Researcher: The target is a bacterial transposase IS200-like domain-containing protein.

Target sequence: MSFHKLYYHFVWGTKNRARIILPEFEARLYAAIIAKVKDLEGYVHAVDGIDEHTHLAASVPPKVAVARFIGEVKGNSSHFVNFVIKPGFDFYWQEEYGVLSFGEKDLPAIVNYIHNQKKHHADGTYREIMERTSPEGASLE

Starting minibinder: MVKVEFKDPAAEEIHKTFKEEELKGIKANLKGAEKPDDAVRFTVEDKKYRLRLDGDKIVLEEIQ

Predicted starting complex, target first:
């Protein structure tokens, strides 16, 4: 096995920014994301968010295409909410996602940013580039 | 079964919401940690909690 340290920050939201990531299942949603990342041979450094979007800092093996990785994480997690949680409404993610790679030295700052999502969005201290899910600058704010 | 320690009654109630498979996935991820203080963190009713590994058990506790 070759040496690698590949760190990615993913961000994605619910369809139409619906506020459907509810407190009663939020922690279980993150557990399902963690389990799926592990199944893909990745590692979760942080997962958190607010009621309309999620951030994930993960190590992804070089053999797994980034688009496939996040597609499977999103698909599995929406299935988990719809068919395991069964919240009484349909749960959909947006199709888009944002991804940025970062170096190991930045990992503590990225982890801290992700775990303060509710605070950042409550007081407006979020960073636009970290919230971007499209090339034209549309952000999850 | 995954062994879980919880530090207060609210943490105990949160623990009851997880299925065994969910706890196994968290433990497996934490066992692969590059740092010993890695954790799963979340907020319930404006209080922050974490799940971290301590030996072979998960600790569920409130954090600041």
């Amino acid at each position: 096995m070759s040496f690698h340290k590949l760190y990615y920050h993913f961000v994605w939201g619910t369809k139409n920014r619906a506020r459907i990531i509810l407190p009663e299942f939020e922690a279980r949603l993150y557990a399902a994301i963690i389990a799926k990342v592990k199944d893909l041979e990745g590692y979760v450094h942080a997962v958190d968010g607010i009621d309309e979007h999620t951030h994930l800092a993960a190590s992804v093996p070089p053999k797994v295409a980034v688009a496939r990785f996040i597609g499977e994480v999103k698909g599995n997690s929406s299935h988990f909410v719809n068919f395991v949680i069964k919240p009484g409404f349909d749960f959909y993610w947006q199709e888009e996602y944002g991804v940025l790679s970062f170096g190991e030295k930045d990992l503590p700052a990225i982890v801290n940013y992700i775990h303060n999502q509710k605070k950042h969005h409550a007081d407006g201290t979020y960073r636009e580039i970290m919230e971007r899910t499209s090339p034209e600058g549309a952000s999850l704010e | 079964m995954v062994k879980v320690e919880f530090k207060d009654p609210a943490a105990e109630e949160i623990h009851k919401t997880f299925k065994e498979e969910e706890l196994k996935g968290i433990k497996a991820n934490l066992k692969g940690a590059e740092k010993p203080d890695d954790a799963v963190r979340f907020t319930v009713e404006d209080k922050k909690y974490r799940l971290r590994l301590d030996g072979d058990k998960i600790v569920l506790e409130e954090i600041q």

Modeller: All the structures and outcomes here are computed predictions, with no experimental measurement behind them.

Researcher: The first step is E34R, in a binder loop. E34 hydrogen-bonds to target Y7 but sits near the like-charged target E104. What does reversing its charge do?

Modeller: Predicted binding is essentially unchanged. R34 makes no stable contact with the target, so any relief from repulsion may be offset by the lost hydrogen bond. The starting design remains the current lead.

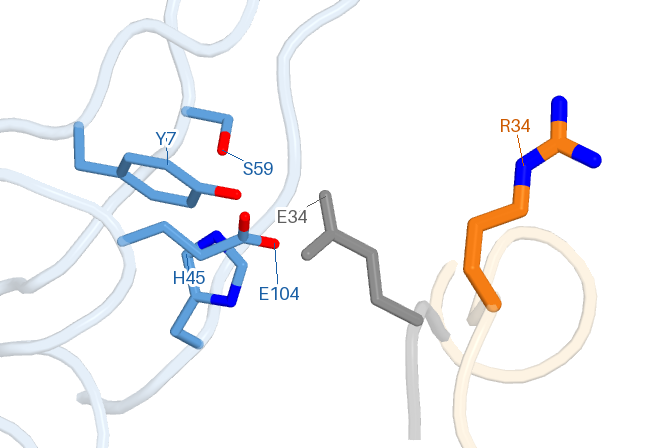
E34R with target Y7, H45, S59 and E104; close-ups show the old side chain in gray, the new one in orange and target residues in blue. Throughout, dashed lines are the polar contacts of just the one model drawn; the description keeps to bonds found in a majority of the models.

Researcher: And E34K, placing lysine by target Y7 and E104?

Modeller: It also performs on a par with the start in silico and is not kept. Lysine likewise finds no lasting partner, suggesting that a positive charge has little to gain here.

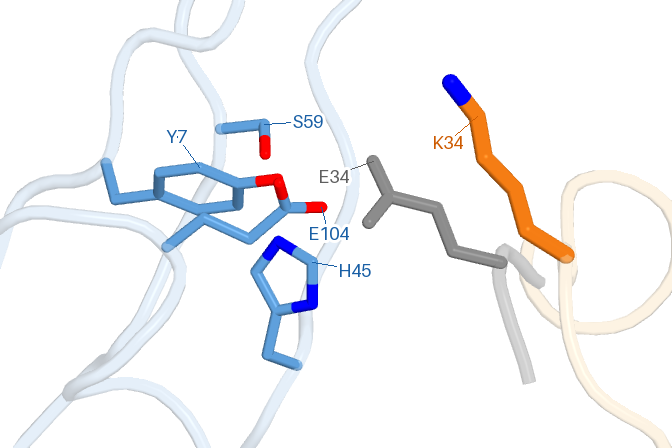
E34K with target Y7, H45, S59 and E104.

Researcher: Binder N29, in the second helix, rests against target I34 and Y43 and hydrogen-bonds to the backbone of target V44. How does N29D fare?

Modeller: It is predicted to impair binding severely, and no reliable bound arrangement emerges. Aspartate has nearly the same shape as asparagine, but its side chain is charged and cannot donate a hydrogen bond. Either difference could be costly against backbone and nonpolar side chains.

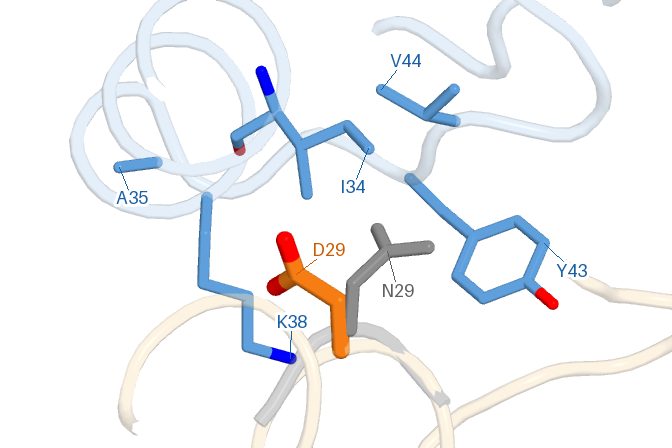
N29D laid onto the earlier design's pose, with target I34, A35, K38, Y43 and V44.

Researcher: What about N29Y, at that same site on target I34, Y43 and V44?

Modeller: This variant underperforms badly in silico, and its placement on the target is uncertain. The ring may be too bulky for a site that accommodates a small amide.

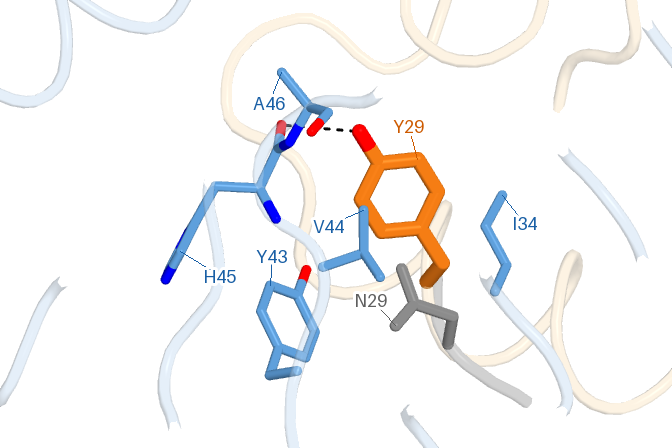
N29Y with target I34, Y43, V44, H45 and A46.

Researcher: In the binder's first helix, T17 hydrogen-bonds through its backbone to target R28. What happens with T17E?

Modeller: There is no appreciable change in predicted binding, so threonine stays. E17 makes the same backbone bond, and its charge adds no salt bridge.

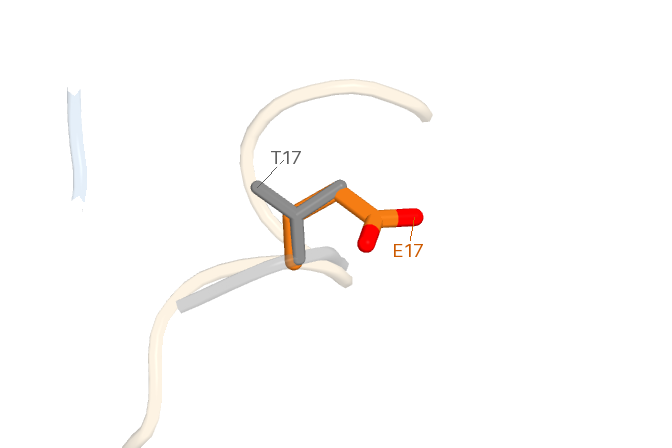
T17E, with no target residue close enough to be drawn.

Researcher: Binder E22, in the second helix, touches target R28, A31 and F80 and forms a salt bridge with that arginine. What does E22L do?

Modeller: It roughly matches the current lead in silico and is not adopted. Leucine gives up the salt bridge but retains those neighbours and adds target A32. Nonpolar contact plausibly compensates for the missing charge pair.

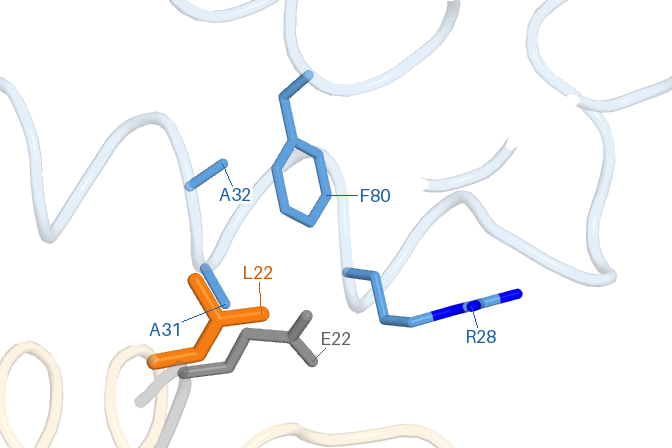
E22L with target R28, A31, A32 and F80.

Researcher: K35Y replaces a binder loop residue that only grazes target P108. Does it matter?

Modeller: Predicted binding stays about level, and K35 is retained. Tyrosine lies against target L107 and P108, and binder K48 gains a hydrogen bond to the backbone of target H115. The contacts do not explain why these additions bring no benefit.

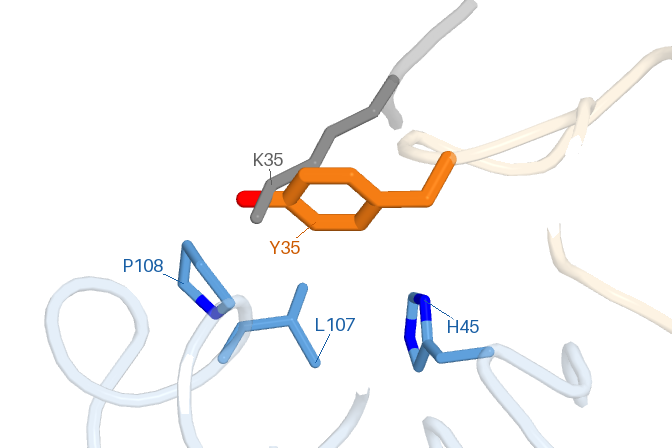
K35Y with target H45, L107 and P108, the old binder laid onto the new pose.

Researcher: N29M swaps the amide that bonds to target V44 for a flexible, nonpolar chain. What is the result?

Modeller: It underperforms the start in silico, with no dependable model of the complex. Methionine could in principle suit target I34 and Y43, but it cannot reproduce the amide's hydrogen bond, which may be the problem.

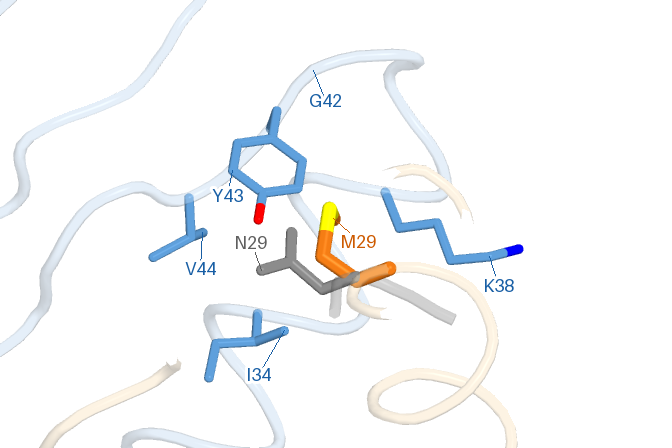
N29M with target I34, K38, G42, Y43 and V44.

Researcher: Binder F18, in a loop, covers A27, R28 and A31 on a target helix. How about F18E?

Modeller: That replacement is predicted to impair binding greatly, and the binder can no longer be placed with confidence. Even with an arginine nearby, a carboxylate is probably a poor substitute for an aromatic ring over these alanines.

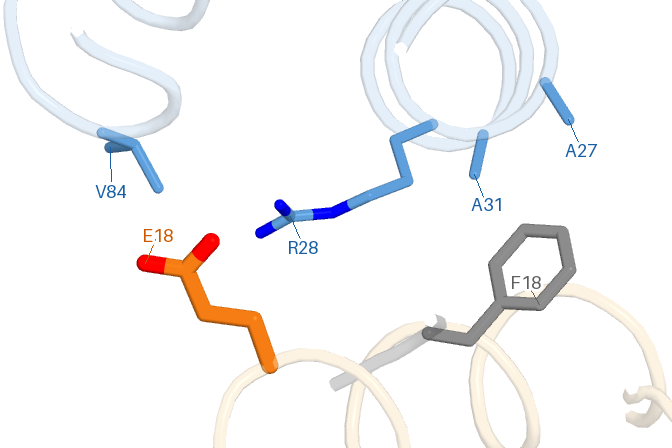
F18E laid onto the earlier design's pose, with target A27, R28, A31 and V84.

Researcher: R41, on the binder's second strand, leans against target H115. What comes of R41Y?

Modeller: It outperforms the start by a wide margin in silico and becomes the current lead. Y41 still meets H115. Elsewhere, binder I14 reaches target A27, binder E34 hydrogen-bonds to target S59, and the backbone of binder T43 bonds to target D48. The ring may fit the histidine better and help seat the whole strand.

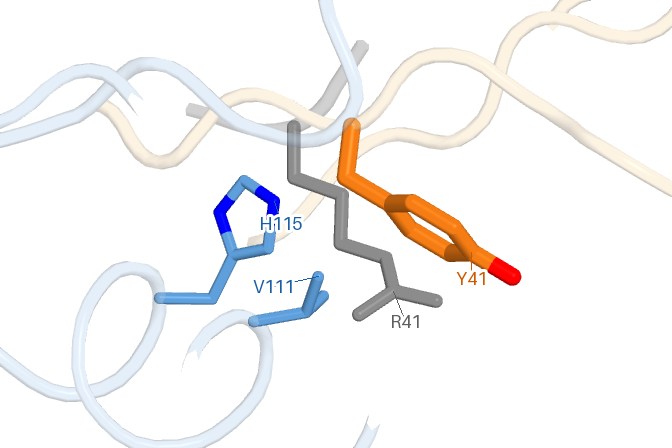
R41Y with target V111 and H115.

Researcher: With Y41 in place, the next step is A28R in the binder's second helix, where alanine touches target K38.

Modeller: This is predicted to improve binding, making A28R/R41Y the current lead. Binder R28 keeps the K38 contact and forms a salt bridge with target D39, the likely source of the gain. Binder N29 also meets K38, while binder E34 loses its bond to target S59 and binder D38 loses contact with target Y43.

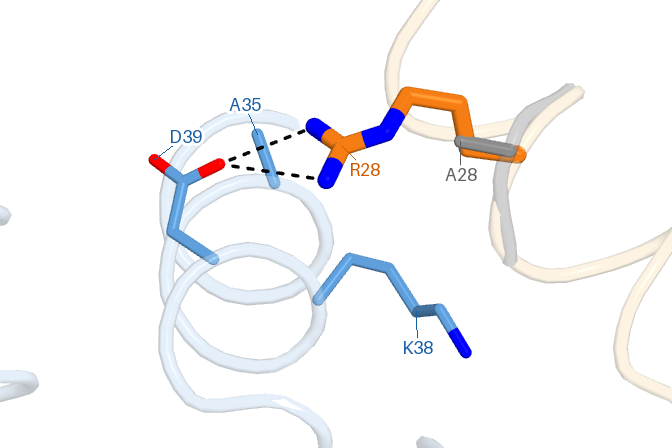
A28R with target A35, K38 and D39.

Researcher: What does T17A do, given that binder T17 bonds to target R28 through its backbone?

Modeller: In silico it falls far short of the current lead. Alanine only brushes target R28, and packing is lost between binder I14 and target A27 and between binder T43 and target D48. These scattered losses suggest a shift in how the binder sits.

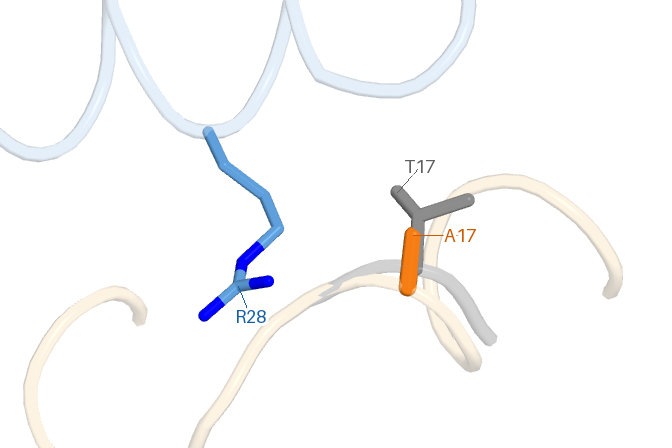
T17A with target R28.

Researcher: And T17E, at the same backbone contact with target R28, now on the A28R/R41Y design?

Modeller: Here it is predicted to impair binding sharply. E17 keeps the bond and also packs against that arginine, while binder V44 meets target A27 and binder K48 bonds to target N116. These contacts do not account for the drop. The same replacement is neutral in the starting design, so its effect appears to depend on the rest of the sequence.

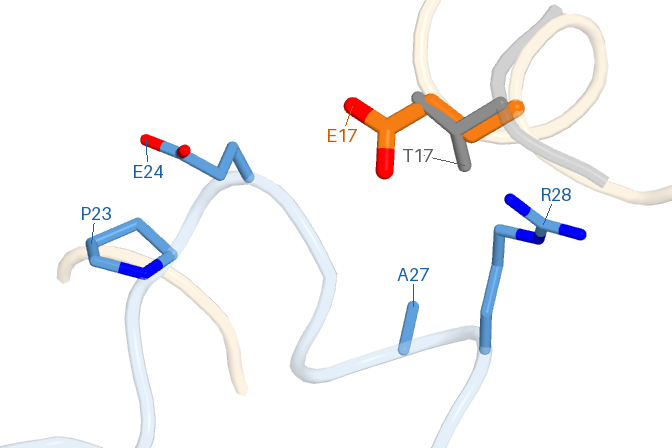
T17E with target P23, E24, A27 and R28.

Researcher: Binder R28 lies along target K38 and pairs with target D39. How does R28Q compare?

Modeller: It underperforms heavily in silico. Glutamine still touches K38, but the salt bridge is gone, and binder N29 no longer packs against target K38 or V44. Binder E34 regains its bond to target S59, apparently too little to make up for the charge pair.

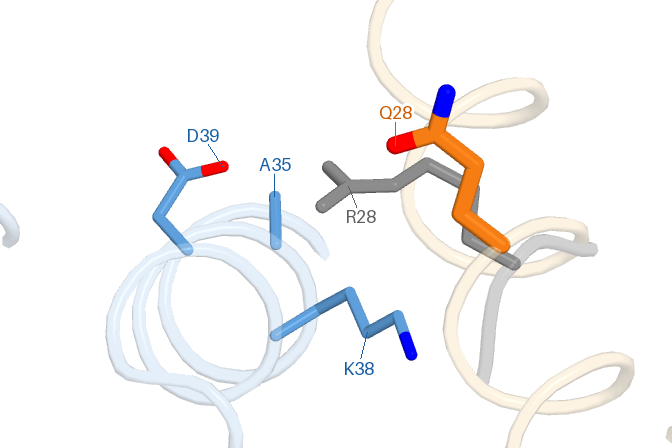
R28Q with target A35, K38 and D39.

Researcher: What about R28D, at the same position facing target K38 and D39?

Modeller: Aspartate, too, is predicted to impair binding strongly, with the same contacts gained and lost as for glutamine. It touches K38 without forming a salt bridge. Taken with alanine and glutamine, this suggests that the position benefits from a long, positive side chain reaching D39.

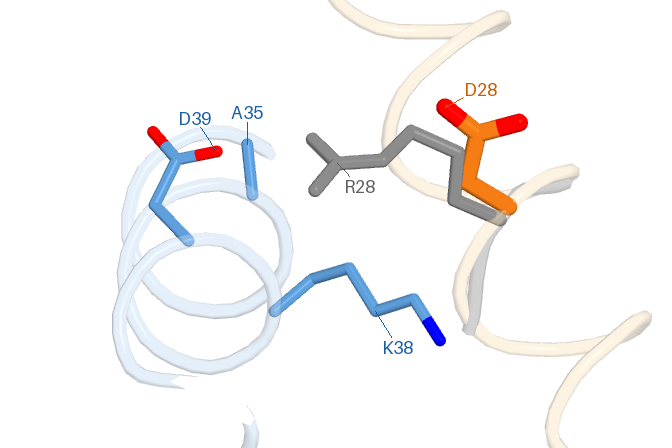
R28D with target A35, K38 and D39.

Researcher: Y41Q replaces the binder ring that rests on target H115. What follows?

Modeller: The variant underperforms in silico, so tyrosine stays. Q41 still touches H115, but binder I14 leaves target A27, and binder T43 loses its backbone bond and packing with target D48. Hydrogen bonds from binder D38 to target Y43 and binder K48 to target N116 do not compensate. Since arginine and glutamine both reach H115, tyrosine's advantage probably lies in how it positions the binder.

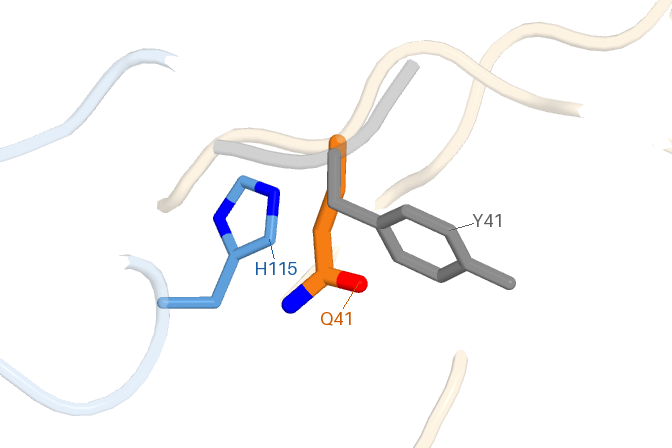
Y41Q with target H115.

Researcher: On the same strand, binder T43 packs against target D48 and K118 and hydrogen-bonds to them through both backbone and side chain. What does T43S do?

Modeller: It is predicted to improve binding, and A28R/R41Y/T43S becomes the current lead. Serine keeps the hydrogen bonds without the packing. Binder Y41 now pairs backbone to backbone with target H45 and V47, and binder V40 moves from target I34 to target V44. Binder T17 loses its bond to target R28, and binder F18 its packing there. Removing the methyl group may let the strand settle closer to the target's strand.

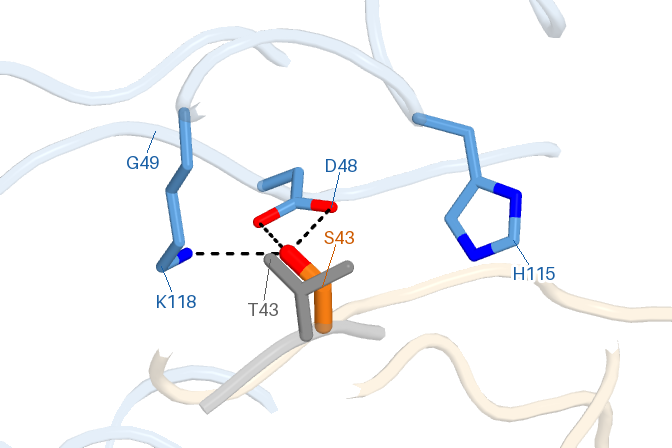
T43S with target D48, G49, H115 and K118.

Researcher: Binder N29 now sits among target I34, K38, Y43 and V44, still bonded to that valine's backbone. How does N29E fare?

Modeller: It underperforms the current lead by a large margin in silico. Glutamate retains I34, Y43 and a modelled backbone bond but stops packing on K38 and V44. Other contacts rearrange: binder V40 leaves target V44, and binder T17 and F18 return to target R28. Its extra length and charge may disturb a close fit.

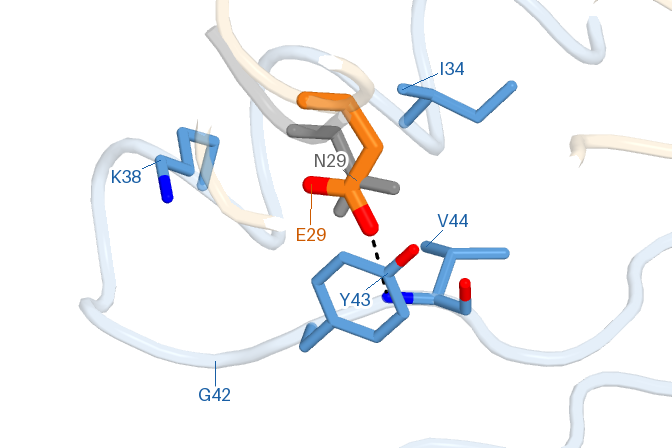
N29E with target I34, K38, G42, Y43 and V44.

Researcher: Its helix neighbour L30 makes only glancing contact with target Y43. What about L30F?

Modeller: Phenylalanine is predicted to impair binding substantially. It hardly engages Y43 either. Binder R28 and N29 lose their packing on target K38 and binder I14 leaves target A27, although binder T17 and F18 regain target R28. The larger ring may displace the helix.

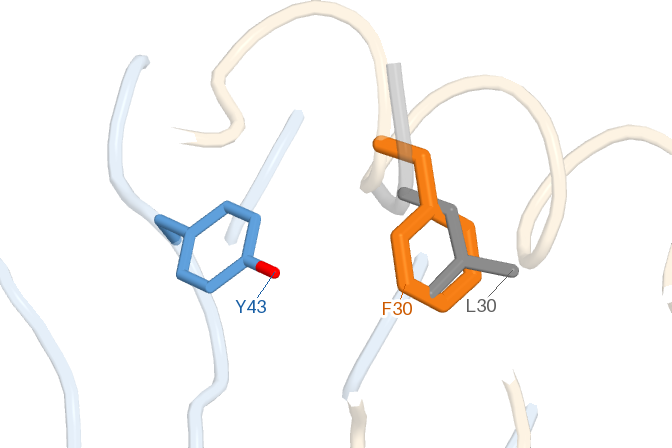
L30F with target Y43.

Researcher: Which design ranks highest overall?

Modeller: A28R/R41Y/T43S, which far outperforms the start in silico and has a confidently predicted interface.

Its sequence is: MVKVEFKDPAAEEIHKTFKEEELKGIKRNLKGAEKPDDAVYFSVEDKKYRLRLDGDKIVLEEIQ

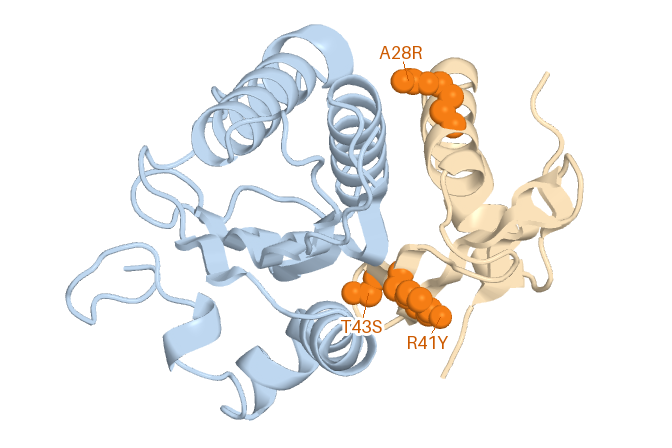
The whole final complex, with the target in pale blue, the binder in pale orange and side chains that differ from the start as orange spheres.

Researcher: What does this target want from a binder?

Modeller: The predictions favor a binder strand paired with the backbone of target H45 and V47. It carries tyrosine at 41, against target V111 and H115, and a small hydroxyl side chain at 43, bonded to target D48 and K118. On the binder's second helix, they favor arginine at 28 to reach target D39 and asparagine at 29 to bond to the backbone of target V44. Nonpolar binder residues I14, F18 and I26 cover the patch formed by target A27 and A31.

They disfavor acidic or larger side chains at binder position 29, glutamate at 18, glutamine or aspartate at 28, glutamine at 41 and phenylalanine at 30. Threonine is the safer choice at 17 once binder R28 and Y41 are present. Positions 22, 34 and 35 appear tolerant, at least in the starting design, but the replacements there offer no predicted gain.